The target is an HTH cro/C1-type domain-containing protein from Pseudomonadota.

Target sequence: MITGSQCRAARALIDFSRERLAISAGVSIETIVHFERKLAKPSEDDVFALQSALETAGAVFISDNGRGIGVRLKFTKSEAKRISILENEGGIVASDRVP

Starting nanobody, numbered sequentially along the chain: QVQLVESGGGVVQTGDSLMLSCTVSGHDFSASHLGWFRQTPRKQREFVAAIGNGGIATIYGNSVKGRFTVSRDNAKNMVYLRMNSLKPEDTAVYFCAVLEGLSPRIRRAESYDYWGQGTQVTVSS

The two are predicted to dock like this:
């Protein structure tokens, strides 16, 4: 299971707001804030949902038993560039909302 | 066509270990959560374990936590359940299942879209 620090780092790498992560994971914004600030440990179900949403969005979490704890992007250079272009143009890859 | 095939079941003694395997075909294995459930004739399916699409996030039922380990191999489209310190209460038919929609209700059998036929595990006293 990821830590609150890994959650915050992953959100930064994939450029997710807490609001976006809350929607994607089905977890309250307050739960995410308390998790990332180490104020409370969420339920296992909530941490699983947060981690799964971040992994689906392209985060890869690094095991702590080998080299320490971290997170990296899963996307190739081409995929990362496409996501960046969509963010600049207001694209839909990072948004699932439909009018 | 999605197919799940469990294997590795059998008869063992109390305190033994056993590893179950499930092969998943006809589906995008890497995009889905995978779960293990078990059922006895008189009871509803009980949640045993689940593993997230990234292969790292795991959740266990309270009765098996600390004794069972779930893992997956996306290259082989396989999910595994290592069962240690088996008890007679672990006797059941074990099913693997796929949750395609990535629902946060990972412990609920109703959330899972595809199921295997099951493999019997019997733990003798």
């Amino acid at each position: 299971m990821i830590t609150g620090s890994q959650c915050r780092a992953a959100r930064a790498l994939i450029d997710f707001s807490r609001e976006r992560l809350a929607i994607s994971a089905g977890v309250s914004i307050e739960t995410i804030v308390h998790f990332e600030r180490k104020l409370a440990k969420p339920s296992e179900d909530d941490v699983f949902a947060l981690q799964s949403a971040l992994e689906t969005a392209g985060a890869v979490f690094i095991s702590d038993n080998g080299r320490g704890i971290g997170v990296r992007l899963k996307f190739t250079k081409s995929e990362a560039k496409r996501i960046s272009i969509l963010e600049n143009e207001g694209g839909i890859v990072a948004s699932d909302r439909v009018p | 066509q999605v197919q799940l095939v469990e294997s590795g079941g059998g008869v063992v003694q109390t305190g033994d270990s056993l590893m179950l395997s499930c092969t998943v075909s006809g589906h995008d294995f890497s995009a889905s959560h995978l779960g293990w459930f078990r059922q006895t004739p008189r009871k509803q399916r009980e949640f045993v374990a689940a593993i997230g699409n990234g292969g790292i996030a795991t959740i266990y039922g309270n009765s098996v936590k600390g004794r069972f380990t779930v893992s997956r191999d996306n290259a082989k489209n396989m999910v595994y359940l290592r069962m240690n310190s088996l008890k007679p209460e672990d006797t059941a038919v074990y099913f693997c299942a796929v949750l395609e929609g990535l629902s946060p209700r990972i412990r609920r059998a109703e959330s899972y879209d595809y199921w295997g036929q099951g493999t019997q595990v019997t733990v003798s006293s």

All structures and binding outcomes here are computed, and none has been checked by experiment.

We begin with p.Gly52Asp and p.Ile59Lys in CDR2, which together are predicted to weaken binding. The binder's Ile59 rests against the target's Met1, Glu44, Asp45 and Phe48, while Gly52 just grazes target Phe48 and Ser52. The variant cannot be placed reliably. Lysine might seem suited to the nearby acids, but both changes bring charge close to a phenyl ring, which may be costly. The starting design remains the parent.

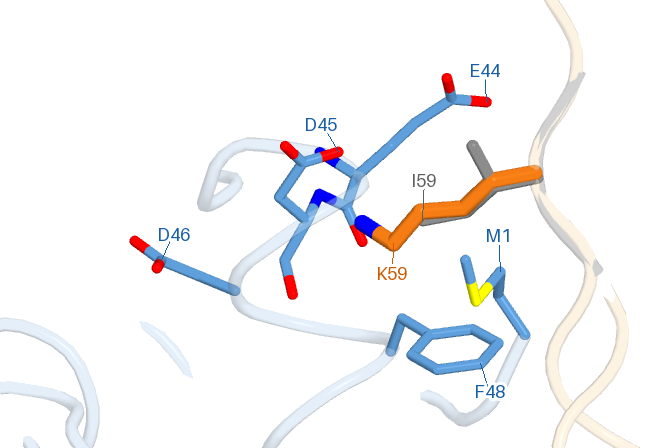
The p.Ile59Lys change laid onto the parent's pose near target Glu44, Asp45 and Phe48, with the old side chain gray, the new one orange and target residues blue. Here and below, any dashes link polar atoms that lie close in one sampled model; the text counts only contacts that most of the models share.

With p.Leu102Ile in CDR3, predicted binding is greatly improved. Leucine only brushes the target's Thr56, whereas isoleucine settles against target Ala25, Ala49, Ser52, Ala53 and Thr56. The binder's Pro104 also gains target Gly26 and Ala49, and its His33 gains target Ser52. The two side chains are isomers, so shape is the likely reason: branching nearer the backbone seems to fit this patch of small residues. This design becomes the parent.

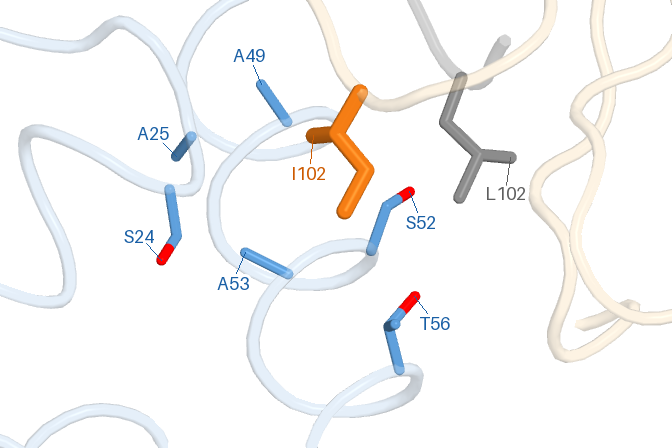
The p.Leu102Ile change with target Ala25, Ala49, Ser52, Ala53 and Thr56.

Next come p.His33Thr in CDR1 and p.Asn53Ser and p.Ile56Glu in CDR2, and the design is superior by the score. Thr33 keeps histidine's contact with target Phe48 but gives up target Ser52. Ser53 preserves the hydrogen bond to target Thr56, and Glu56 lies against target Glu55, which isoleucine hardly reached. The backbone hydrogen bond to Glu55 passes from binder Gly54 to Ala57. Binder Pro104 gains target Asp45, while Ile59 loses target Met1 and Ile102 loses target Thr56. No single change can be credited, and all three carry forward.

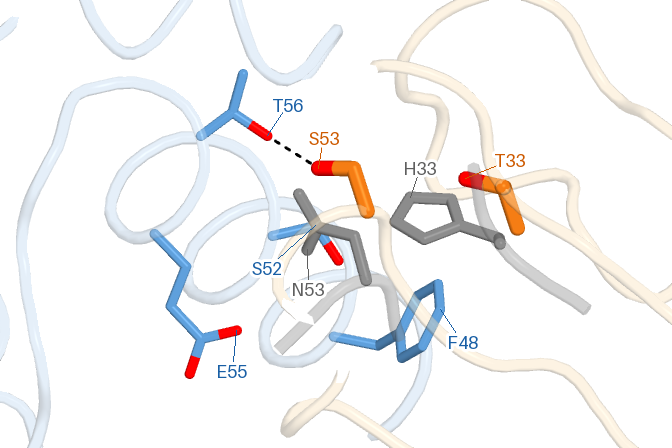
The p.Asn53Ser and p.His33Thr changes with target Phe48, Ser52, Glu55 and Thr56.

Combining p.Ser53Ala and p.Ala57Gly in CDR2 is predicted to destabilize the complex severely, leaving no dependable binding geometry. The first removes the hydroxyl that bonds to target Thr56. The second removes a methyl group lying against target Phe48 and Gln51 and makes the backbone more flexible. Either loss could be responsible, and the parent stays.

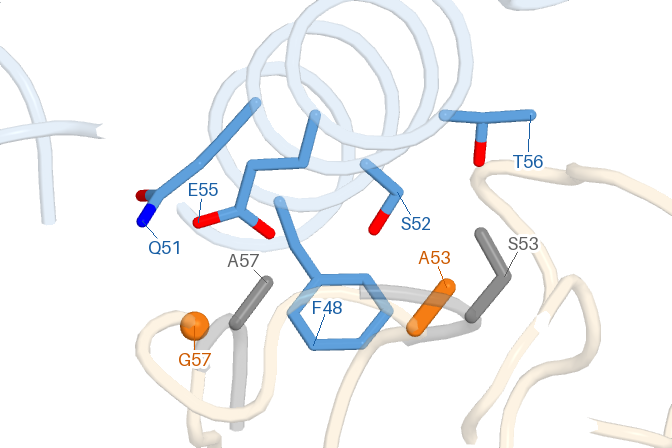
The p.Ala57Gly and p.Ser53Ala changes with target Phe48, Gln51, Glu55 and Thr56.

The CDR3 pair p.Ser111Ile and p.Tyr112Trp is predicted to strengthen binding. Neither position touches the target consistently, before or after, so contacts do not explain the gain. Larger nonpolar side chains might support the loop's conformation, but that is conjecture. Both changes join the parent.

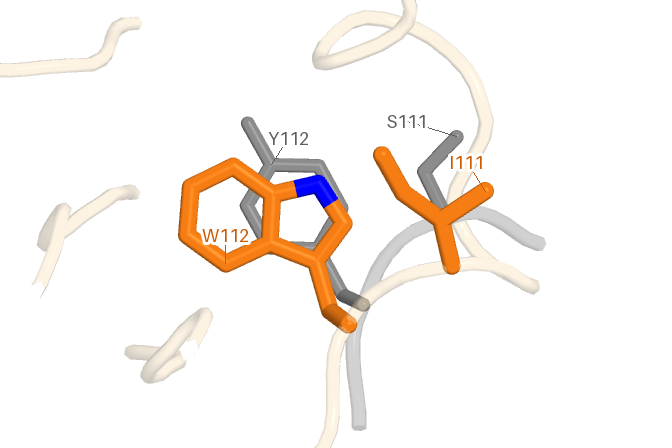
The p.Ser111Ile and p.Tyr112Trp changes, with no target residue near enough to draw.

A design with p.Gly54Lys in CDR2 and p.Ser103Tyr and p.Ile106Phe in CDR3 is far inferior by the score. Lys54 reaches target Glu55 but also approaches the like charge of target Lys74. Tyr103 grazes only target Ala25, where serine also grazed Ala49. Phe106 keeps isoleucine's contact with target Phe48 and adds Asp45, which binder Pro104 loses. Repulsion or extra bulk may outweigh the new contacts, and the set is dropped.

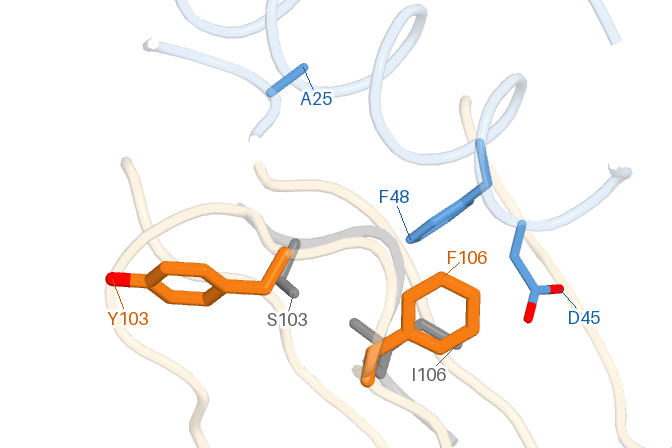
The p.Ile106Phe and p.Ser103Tyr changes with target Ala25, Asp45 and Phe48.

Predicted binding is sharply reduced by p.Thr33Asn, p.Ile51Met and p.Ile106Leu, one in each CDR. Asn33 only skims target Phe48 and Ser52, where threonine sat firmly against the ring. Met51 stays at the fringe of Phe48, and Leu106 retains its contact there. Binder Glu56 gains a backbone hydrogen bond to target Glu55. Looser cover of Phe48 is a plausible cause, though each change also removes a beta-branched side chain that may help shape its loop. None is kept.

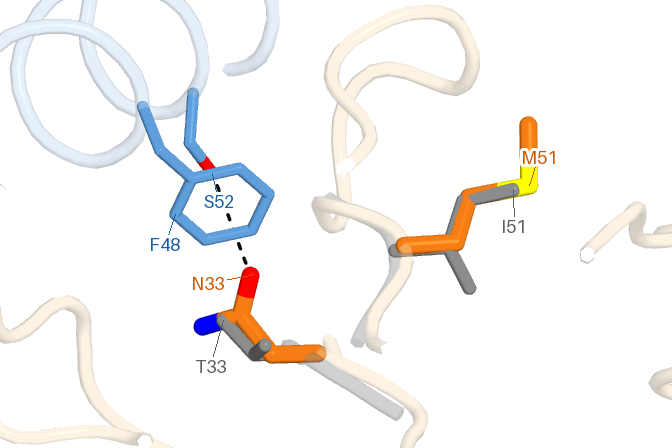
The p.Thr33Asn and p.Ile51Met changes with target Phe48 and Ser52.

Together, p.Ala50Val in CDR2 and p.Arg107Phe in CDR3 are predicted to weaken binding greatly, and the binder's position becomes uncertain. In the parent, Arg107 forms salt bridges with target Glu44 and Asp45, which phenylalanine cannot do. Ala50 already touches target Phe48, so valine may crowd it. The parent is retained.

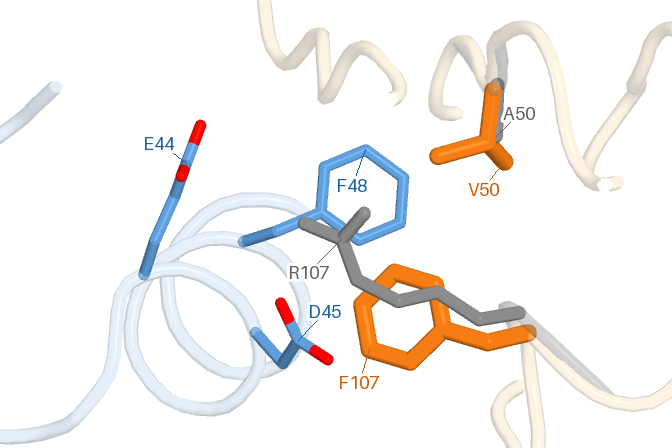
The p.Arg107Phe and p.Ala50Val changes laid onto the parent's pose beside target Glu44, Asp45 and Phe48.

Now take p.Ala57Ser and p.Thr58Val in CDR2 with p.Ser103Val in CDR3. They are predicted to destabilize the complex markedly. Ser57 stays against target Phe48 and Gln51 and hydrogen bonds to target Ser52 and Glu55, while both valines remain marginal to the interface. However, binder Ile102 loses target Ala25, and Pro104 loses target Asp45 and Ala49. An added hydrogen bond apparently cannot offset a less well seated CDR3, and the design is discarded.

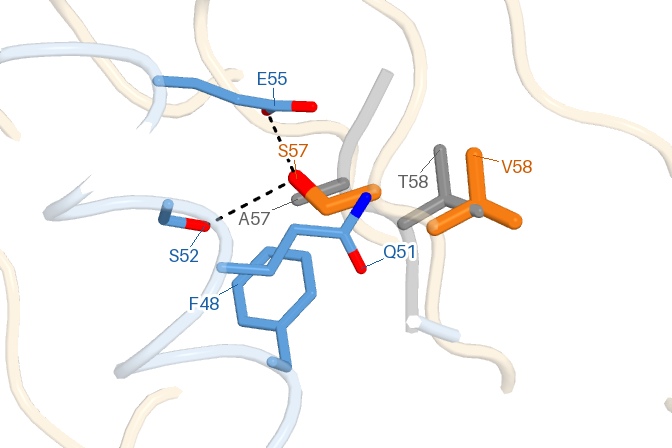
The p.Ala57Ser and p.Thr58Val changes with target Phe48, Gln51, Ser52 and Glu55.

With p.Glu56Thr alone in CDR2, predicted binding is essentially unchanged. The binder's new threonine hydrogen bonds to target Glu55, which glutamate simply lay against, but binder Ala57 loses its backbone bond to the same residue. The two effects may cancel, and the parent keeps Glu56.

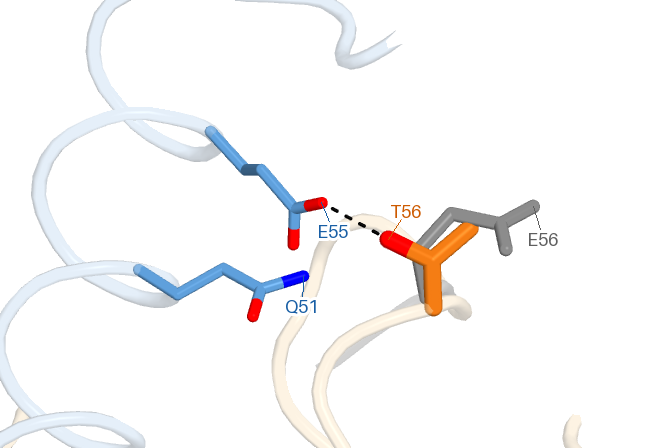
The p.Glu56Thr change with target Gln51 and Glu55.

The CDR2 changes p.Ser53Thr, p.Glu56Tyr and p.Ile59Val leave the design about level by the score. Thr53 maintains the hydrogen bond to target Thr56, while Tyr56 makes only glancing contact with target Gln51 and Glu55. The shorter Val59 holds target Glu44 and Phe48 but lets go of Asp45, as does binder Pro104. Ala57 again loses its backbone bond. These contacts seem dispensable in this combination, but the parent is not replaced.

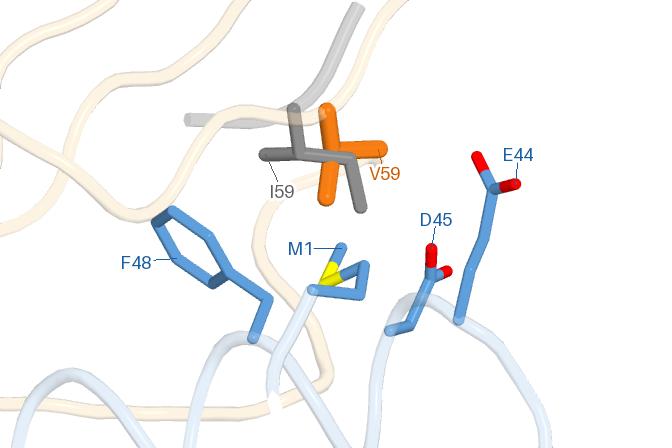
The p.Ile59Val change with target Met1, Glu44, Asp45 and Phe48.

In CDR1, p.Leu34Met is predicted to neither strengthen nor weaken binding appreciably. Neither side chain has a lasting contact with the target, and one nonpolar residue probably substitutes for the other within the nanobody. Leucine stays.

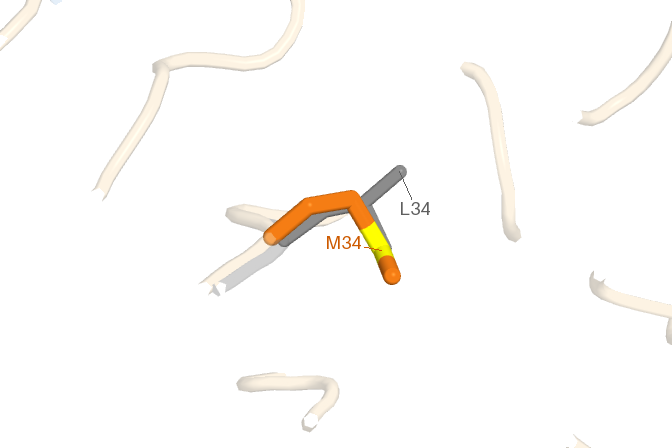
The p.Leu34Met change, with no target residue within drawing range.

A design carrying p.Gly52Ile in CDR2 with p.Ile102Leu and p.Pro104Glu in CDR3 has much reduced predicted binding and no trustworthy placement. Restoring leucine undoes the earlier gain at the target's alanine patch. Glutamate replaces a rigid proline that lies against target Gly26, Val27, Asp45 and Ala49, and could be repelled by Asp45. Isoleucine also adds bulk where glycine had none. All are plausible liabilities, and the parent stands.

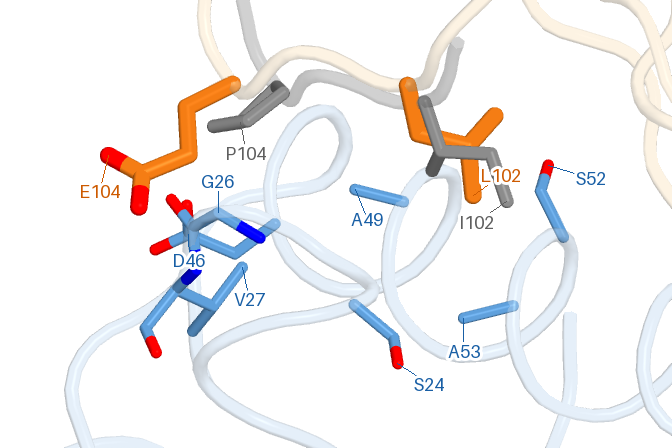
The p.Ile102Leu and p.Pro104Glu changes laid onto the parent's pose near target Gly26, Val27, Ala49, Ser52 and Ala53.

Pairing p.Ala31Ser with p.Leu34Met in CDR1 leaves predicted binding about the same. Neither position engages the target steadily in either design, so the added hydroxyl appears to find no useful partner there. The pair is not adopted.

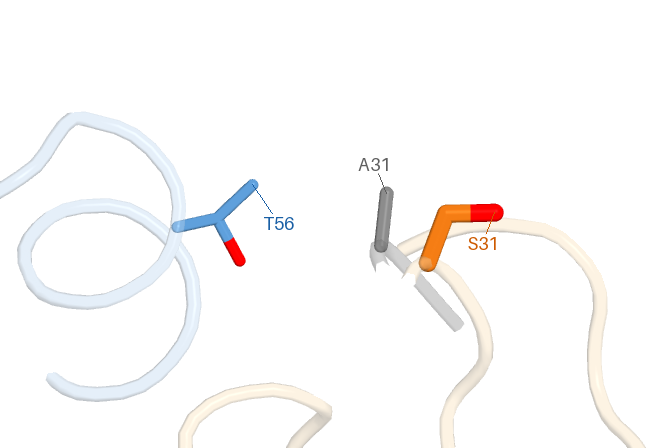
The p.Ala31Ser change with target Thr56.

Three CDR2 changes, p.Ile51Leu, p.Gly52Ser and p.Ile59Thr, are predicted to destabilize the complex greatly. No reliable arrangement emerges. In the parent, Ile51 and Gly52 only skirt target Phe48, whereas Ile59 rests on it. Threonine resembles the tolerated valine in shape, so its polarity may be at fault. Alternatively, position 52 may have no room for a side chain, since aspartate, isoleucine and serine all accompany the same uncertain placement. The parent remains.

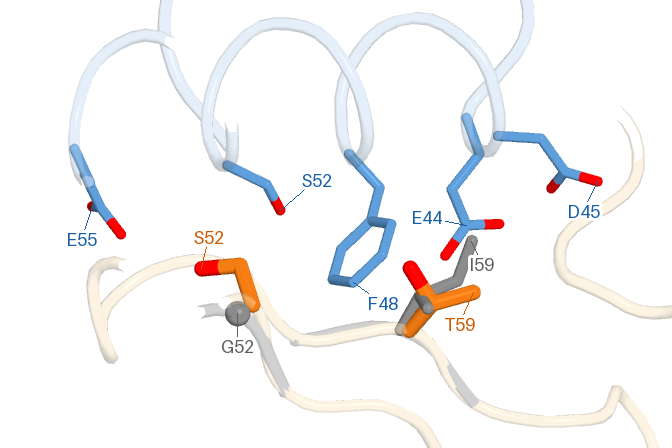
The p.Ile59Thr and p.Gly52Ser changes laid onto the parent's pose near target Glu44, Asp45, Phe48 and Ser52.

After p.Ala109Pro in CDR3, predicted binding is practically unchanged. Neither residue makes a persistent target contact. The loop seems to accept proline's backbone constraint without benefiting, and alanine is retained.

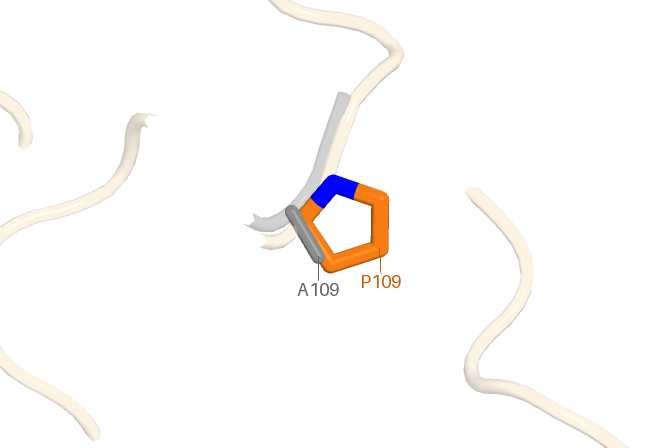
The p.Ala109Pro change, with no target residue close enough to show.

The CDR2 set p.Ser53Asn, p.Gly54Thr and p.Glu56Val is neither superior nor inferior by the score to any clear degree. Asn53 preserves the hydrogen bond to target Thr56. Thr54 touches and hydrogen bonds to target Glu55, which glycine scarcely reached, and Val56 lies against Glu55 as glutamate did. Extra contact at this edge seems to add little, so the parent is kept.

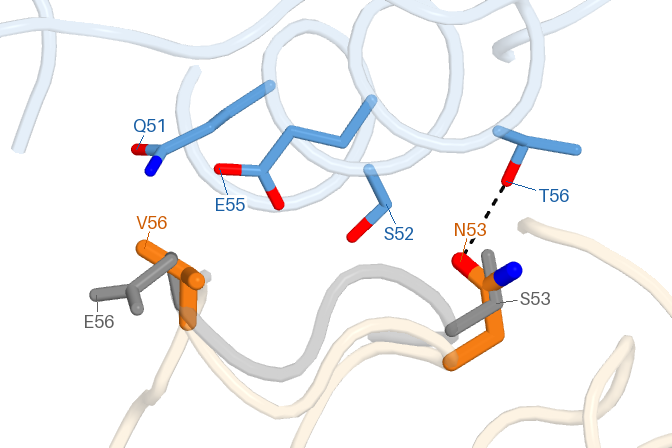
The p.Glu56Val and p.Ser53Asn changes with target Gln51, Ser52, Glu55 and Thr56.

The best design overall therefore carries p.His33Thr, p.Asn53Ser, p.Ile56Glu, p.Leu102Ile, p.Ser111Ile and p.Tyr112Trp. It is far superior to the start by the score, and its interface is predicted with confidence.

Final sequence: QVQLVESGGGVVQTGDSLMLSCTVSGHDFSASTLGWFRQTPRKQREFVAAIGSGGEATIYGNSVKGRFTVSRDNAKNMVYLRMNSLKPEDTAVYFCAVLEGISPRIRRAEIWDYWGQGTQVTVSS

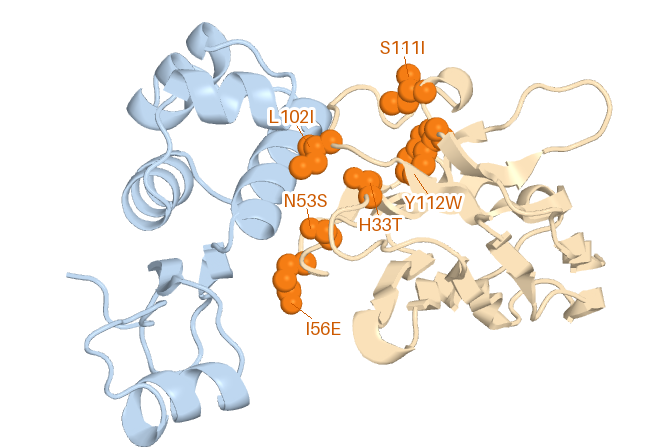
The whole final complex, with the target pale blue, the binder pale orange and side chains that differ from the start as orange spheres.

The predictions favor a binder that covers the target's helical surface from Glu44 to Thr56, surrounding Phe48 with compact, largely nonpolar side chains: Thr33, Ala50, Ala57, Ile59 and Ile106. The clearest single preference is for isoleucine over leucine at binder position 102, against target Ala25, Ala49, Ser52 and Ala53. Beside it, Pro104 covers the target's Gly26 and Val27 loop. Binder Ile111 and Trp112 are favored as a pair, though they make no steady target contact.

The favored designs meet the target's acidic Glu44 and Asp45 with positive charge, from Arg107 and, for Glu44, framework Lys65. They also offer target Thr56 a hydrogen-bonding side chain at position 53, whether serine, threonine or asparagine. Binder position 56 accepts varied chemistry, and contacts with target Glu55 appear interchangeable.

The predictions argue against replacing binder Gly52, putting polar or charged residues at 59, placing lysine at 54 near target Lys74, or giving up Ala57, Pro104, Ile106 or Arg107. These cautions come from changes made in combination, so they are less certain than the predicted preference for Ile102.